# Tuning a minibinder against the MGS-like domain of carbamoyl phosphate synthase

Our target was the MGS-like domain of the carbamoyl phosphate synthase large chain from Bifidobacterium longum.

Target sequence: GGLPTHGNVFISVNDTDKRQLPLIAVRLEELGFKLWATEGTASVLRRYGIESNIVDKISTRVDTDPEAPVEVHHAAGSVGKNVVQLIEEGKIDMILNTPNSRGSRSDGYSIRAAAIAADLPQFTTITEFQAALLAIEAVKHNDYQIMSIQEHSKQLFELERREF

Starting minibinder: QEEEEKEEISAKMKREILKALNKAQKGDDVKDVVKELEKLLDEYSKNEDDLDAFLEALRRMLKILAEMSRSDNLEIIYDKIKKVVEKKKKKL

Predicted structure:
């Protein structure tokens, strides 16, 4: 499908989902993805020895004024860019964003808009993302199986030629 | 500084446990996953407090994994590692 099998993943999860994050992040790491995360999410990953690039948090009040300015919340140790900037620069290949919907709709709208404009896969629940990971893992497993079959066939063909 | 070093070791231990448990979720043989966890236990657990910390981390991760999937292998893994911890405590 249209899912990436490598590249850069932006991750920002709500407090409820932080419990499941390390298991998912290790799977992403083993698949070869590089992780980009907001400060709170990156802090959870660090407690499990999982590295990520820290991305500045954003908020908007776009539900009442679509031209309202985006607030950027700079984090210590961040790359100095927010996720919308990274998406516009072509540096993000896949997005996991599970924000709380309590209070303002601060970052969800801006991230969705940027992802749509860049034609990027975006997941807003852990369940959807797990399904995507299973699909990516299956694609990469099939690629290894095909290569192994082709390698064995090539070796057998070369041995038969030599005997002639 | 000593506290920071302990936190780095604990984080590394937790990451390795997660990697081993993901192998069980992908269908690896329970015996192989248990052997890997025993090696990690030997590497990261030098005293009774370390052994307790390892087992607690394992228990919490298995609980989360059980909530995300349904696998009978998770109880077997915990029971086997718990027995190994009990044996090691007796030698201390």
């Amino acid at each position: 499908g249209g899912l990436p099998t490598h590249g850069n993943v932006f991750i920002s999860v709500n407090d409820t989902d932080k419990r499941q994050l390390p298991l998912i992040a290790v799977r992403l790491e083993e698949l070869g993805f590089k992780l980009w995360a907001t400060e709170g999410t990156a802090s959870v990953l660090r407690r499990y020895g999982i590295e990520s690039n820290i991305v500045d948090k954003i908020s908007t009040r776009v539900d009442t004024d679509p031209e309202a300015p985006v607030e950027v919340h700079h984090a210590a140790g961040s790359v100095g860019k927010n996720v919308v900037q990274l998406i516009e620069e072509g540096k993000i290949d896949m997005i996991l964003n599970t924000p709380n919907s309590r209070g303002s709709r601060s970052d969800g709208y801006s991230i969705r808009a940027a992802a749509i404009a860049a034609d990027l896969p975006q997941f807003t629940t852990i369940t959807e993302f797990q399904a995507a990971l299973l699909a990516i893992e299956a694609v990469k497993h099939n690629d290894y199986q095909i290569m192994s079959i082709q390698e064995h066939s090539k070796q057998l063909f070369e041995l038969e030629r030599r005997e002639f | 500084q000593e506290e920071e070093e302990k936190e780095e070791i604990s984080a590394k231990m937790k990451r390795e446990i997660l990697k081993a448990l993901n192998k069980a979720q992908k269908g690896d043989d329970v015996k192989d996953v248990v052997k890997e966890l025993e090696k990690l236990l030997d590497e990261y657990s030098k005293n009774e407090d370390d052994l307790d910390a390892f087992l607690e981390a394992l228990r919490r991760m298995l609980k989360i994994l059980a909530e995300m999937s349904r696998s009978d292998n998770l109880e077997i893994i915990y029971d086997k590692i718990k027995k190994v911890v009990e044996k090691k405590k007796k030698k201390l």

All structures here were computed, and each mutation's effect was inferred from those predictions rather than measured.

## The binder's first and third helices

Let's begin with R15K and M68Q, a pair predicted to be beneficial. On the binder's first helix, lysine kept arginine's salt bridge to target E29, while its packing shifted from target G49 to I50. On the third helix, methionine had rested against target Q20 and Q130, which the more polar glutamine only grazed. Binder N22 gained contact with target L23 and a hydrogen bond to target E30, while binder I64 let go of that same leucine. We can't credit either mutation alone. This mutant became the parent, the design on which further mutations were made.

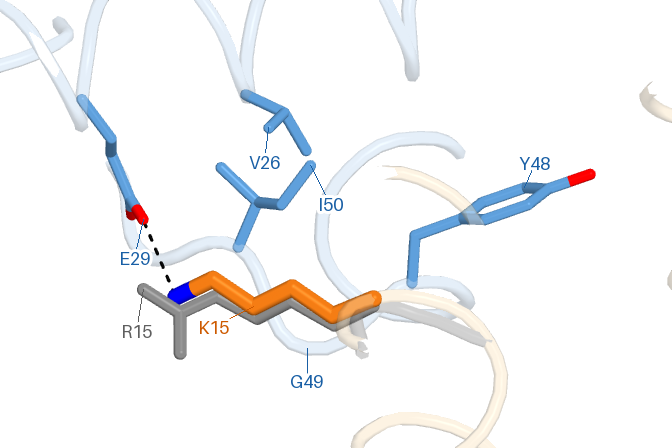
R15K beside target E29, G49 and I50, with the old side chain gray, the new one orange and target residues blue. Throughout, dashed lines are the polar contacts of just the one model drawn; a bond that most other predictions lack is treated as absent in the text.

Next came K14Y with Q25Y, and the prediction was neutral. Tyrosine 14 lay against target Y48 as lysine had, suggesting that a ring and a long aliphatic chain could serve equally there. Binder position 25 merely traded a glancing contact with target L23 for one with R27. The parent stayed.

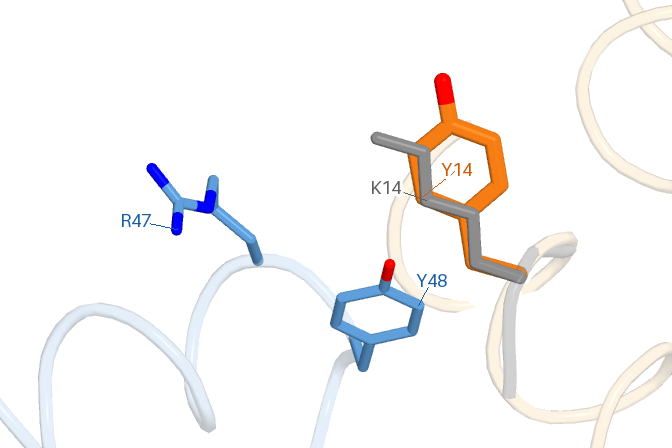
K14Y beside target R47 and Y48.

The combination of A11W, K15W and Q68T was predicted to be strongly deleterious. In the parent, A11 had nestled against target R47 and Y48, K15 had paired with target E29, and Q68 had made only faint contact. The mutant could not be placed reliably, so crowding by the tryptophans and loss of the charge pair are only plausible explanations.

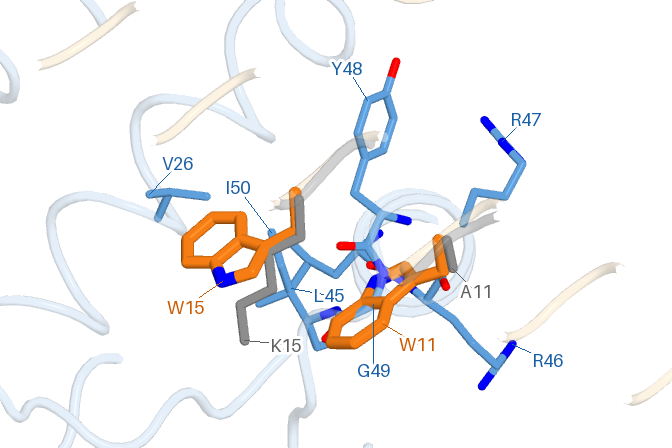
A11W and K15W laid onto the parent's pose, near target R47, Y48, G49 and I50.

What about A11L with L18I? Strongly deleterious, according to the prediction, with no dependable binding arrangement. Binder L18 had occupied a hydrophobic patch formed by target P22, L23, V26 and Y48. Isoleucine branches closer to the backbone and may have fitted poorly, or leucine may have been too large at position 11.

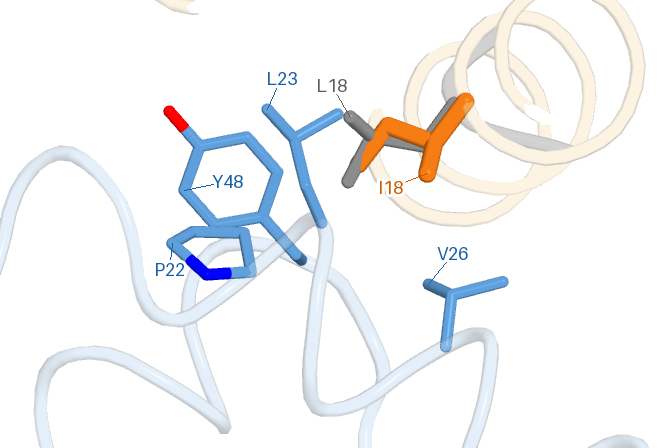
L18I among target P22, L23, V26 and Y48.

## The charged residues around the hydrophobic patch

K15Q and K26Q together were also predicted to be strongly deleterious. In the parent, these first-helix lysines formed salt bridges with target E29 and E137, respectively. Glutamine can make hydrogen bonds but carries no charge, which may be why the mutant found no convincing position on the target.

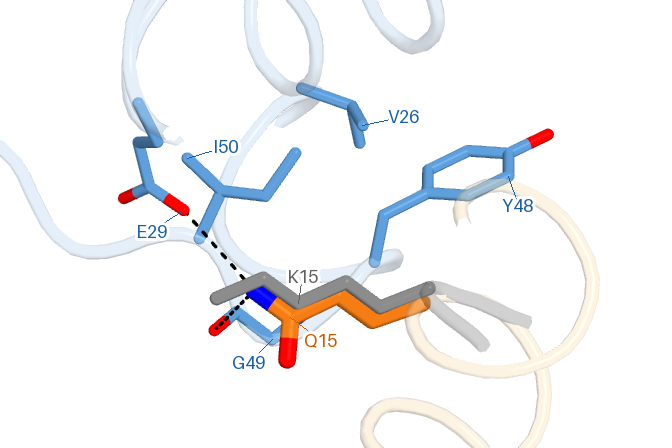
K15Q near target V26, E29 and I50.

For A11Y with K26Y, the predicted effect was deleterious. Tyrosine 11 leaned on target R46 and R47, giving up alanine's contact with Y48. Tyrosine 26 touched target E137 and hydrogen-bonded to it in place of the salt bridge. Binder N22 lost its hydrogen bond to target E30, and a new salt bridge from binder E8 to target R46 apparently did not compensate.

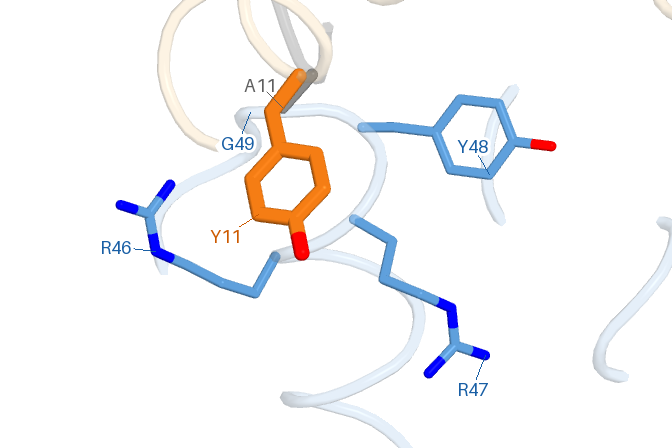
A11Y beside target R46, R47 and Y48.

The mutant carrying K15F and E67Y came out as strongly deleterious in the prediction. Two salt bridges had been at stake, binder K15 to target E29 and, on the third helix, binder E67 to target R19. Uncharged rings could preserve neither, a likely cause, although the mutant's placement was too uncertain to show new contacts.

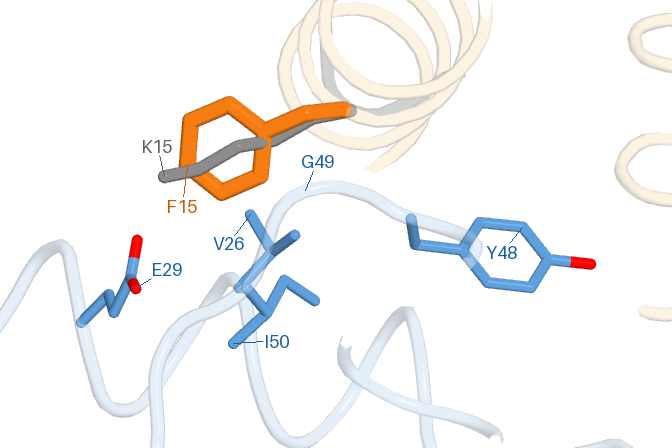
K15F laid onto the parent's pose, near target V26, E29 and I50.

## The surface around the target's L23 and Y48

Pairing K15S with L18P was predicted to be strongly deleterious, and no trustworthy complex emerged. Serine lacks lysine's reach and charge for target E29. Proline removes much of leucine's surface for the hydrophobic patch and, having no backbone NH, may also have distorted the first helix.

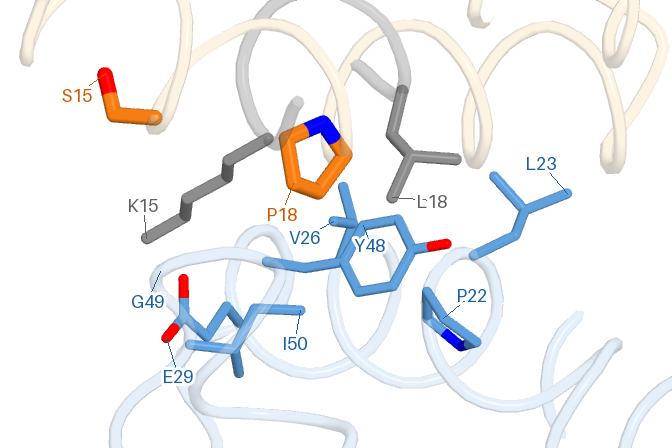
L18P and K15S laid onto the parent's pose, near target P22, L23, V26 and E29.

L18P appeared again with L65A, and again the prediction was strongly deleterious. The two binder leucines had met target L23 from the first and third helices, so this mutant probably stripped packing from both sides of it. Where it would sit remained unresolved.

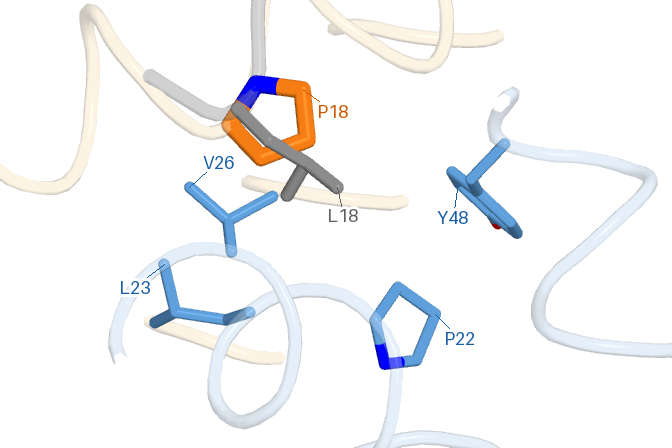
L18P laid onto the parent's pose, among target P22, L23, V26 and Y48.

Now consider K14G, E38K and K87E, together predicted to be strongly deleterious. Glycine lost lysine's contact with target Y48 and may have loosened the first helix. Binder I64 shifted from target R19 to P22 and Y48, and binder N22 lost its hydrogen bond to target E30. The charge reversals on the second and fourth helices made no lasting target contact, but could have contributed indirectly. The parent still carried only R15K and M68Q.

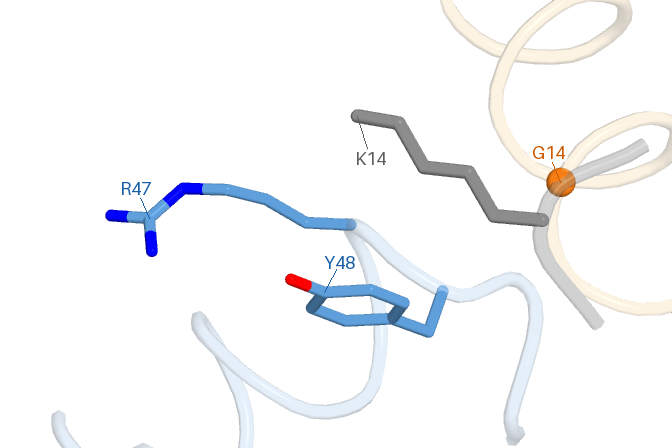
K14G beside target R47 and Y48.

Q25M with D72P was predicted to be beneficial. Binder Q25 had only brushed target L23, and neither new residue touched the target consistently. Binder K15 picked up contact with target G49, but the contacts don't really explain the gain. Both mutations entered the parent.

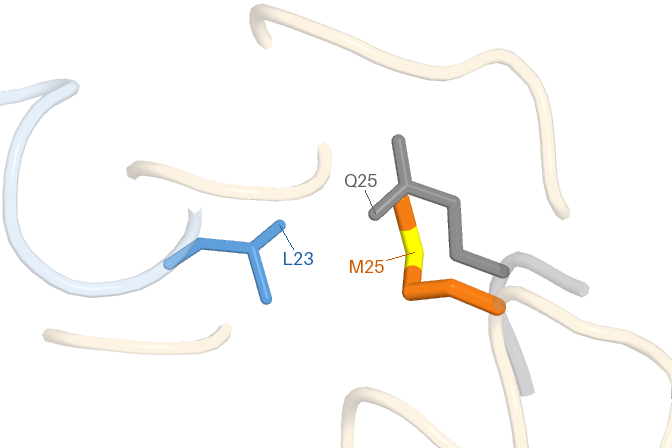
Q25M near target L23.

## The third helix and the target's R19

A neutral prediction followed for R60N with I64M. Methionine kept isoleucine's contact with target R19 and also reached P22, while binder M25 settled against target L23. Binder position 60 had no regular partner on the target in either form. Extra contacts brought no evident advantage here, and the parent was retained.

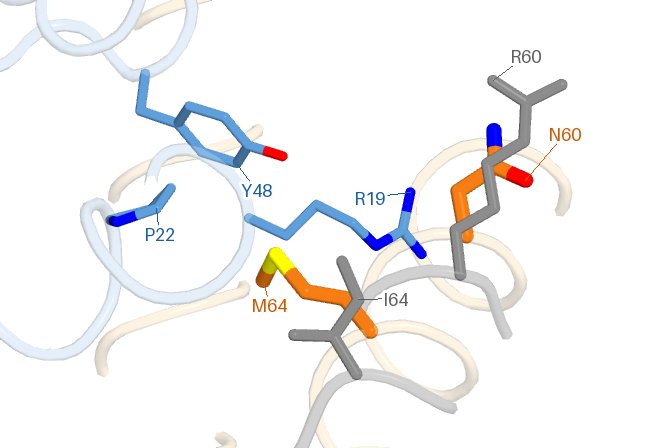
I64M and R60N, with target R19, P22 and Y48.

When I64M came with V30A and M61I, the predicted effect was beneficial. Methionine again spanned target R19 and P22, isoleucine 61 preserved the packing against target Y48, and alanine 30, on the second helix, stayed out of the interface. Binder K19 and M25 gained contact with target V26 and L23, respectively, and binder N22 hydrogen-bonded to target R27, though binder K15 lost its hold on target G49. Perhaps the helices seated differently, but no single mutation was isolated. All three were carried forward.

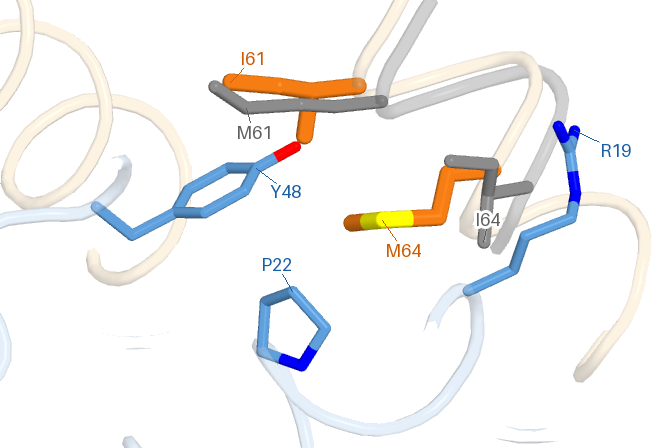
I64M and M61I, with target R19, P22 and Y48.

## Along the first helix

K26R plus A66M was predicted to be neutral. Binder K26 now bridged both target E30 and E137. Arginine kept the E137 bridge but lay against target R27, bringing like charges together. Binder position 66 engaged the target neither before nor after, and neither mutation was kept.

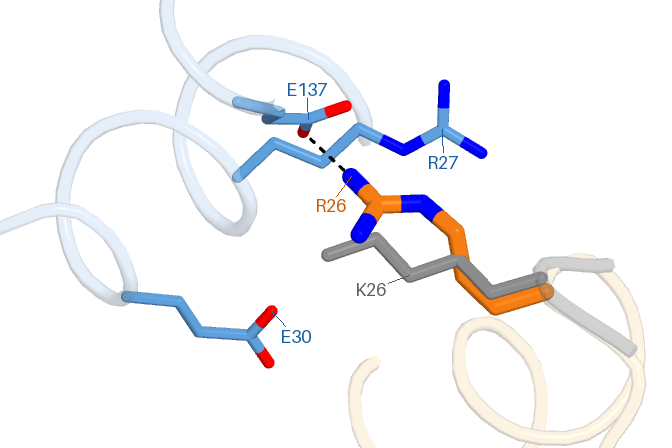
K26R near target R27, E30 and E137.

For K14A, V34I and R59I, the prediction was deleterious. Alanine still touched target Y48, and binder positions 34 and 59 remained outside the interface, so the contacts leave the cause open. A smaller packing surface at position 14 would fit the earlier glycine and tyrosine mutants.

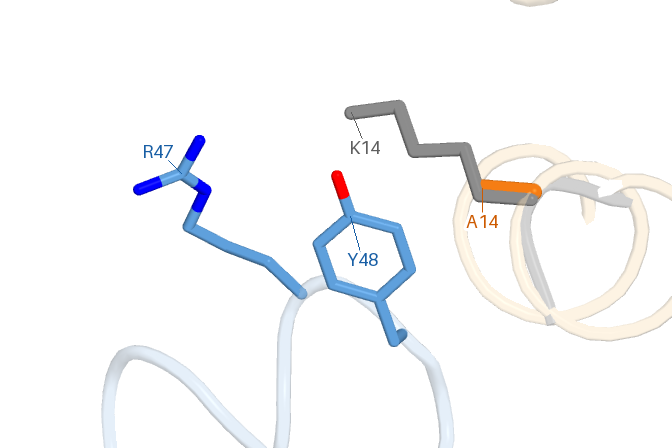
K14A beside target R47 and Y48.

Combining K26R with N47K and R60N gave a neutral prediction. This time arginine kept both of lysine's salt bridges, to target E30 and E137, suggesting that either positive side chain could serve. Binder positions 47, in a loop, and 60 made no persistent target contact. The parent stood.

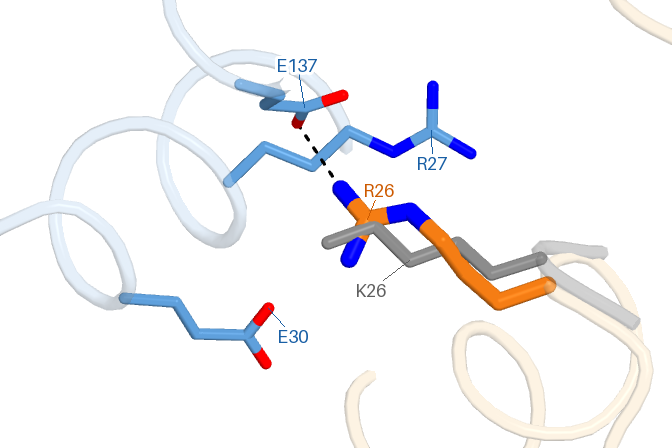
K26R with target R27, E30 and E137.

## What this target asked of a binder

The best design carried R15K, Q25M, V30A, M61I, I64M, M68Q and D72P. Together these were predicted to be strongly beneficial relative to the start, with a confidently modelled interface.

Final minibinder: QEEEEKEEISAKMKKEILKALNKAMKGDDAKDVVKELEKLLDEYSKNEDDLDAFLEALRRILKMLAEQSRSPNLEIIYDKIKKVVEKKKKKL

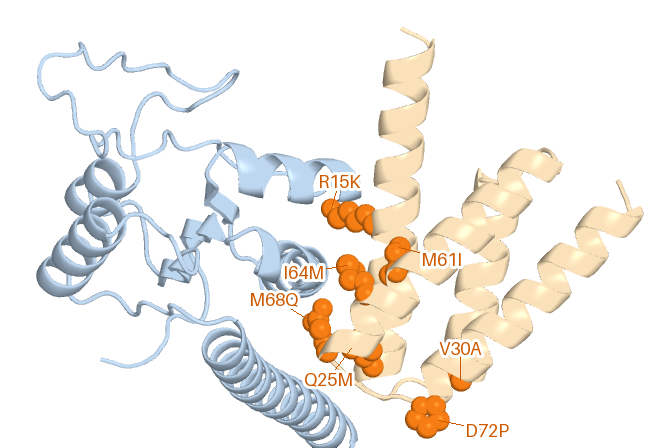
The whole final complex, with the target pale blue, the binder pale orange and side chains that differ from the start as orange spheres.

So what did the predictions favor? At the centre, they favored hydrophobic side chains: binder L18 on target P22, L23 and V26, binder M25 and L65 on target L23, binder I61 on target Y48, and binder M64 on target R19 and P22. Beside target Y48, they preferred a small alanine at binder position 11 and a substantial side chain, lysine or tyrosine, at 14.

Around that centre, they favored complementary charges: positive at binder 15 for target E29, positive at binder 26 for target E30 and E137, and negative at binder 67 for target R19. Binder N22 supplied hydrogen bonds to target R27 and E30, and binder Q68 rested on target Q20.

The predictions argued against bulk at binder position 11, glycine or alanine at 14, proline or isoleucine at 18, and removing those charges. Every mutant combined several changes, so take each of these preferences as an inference.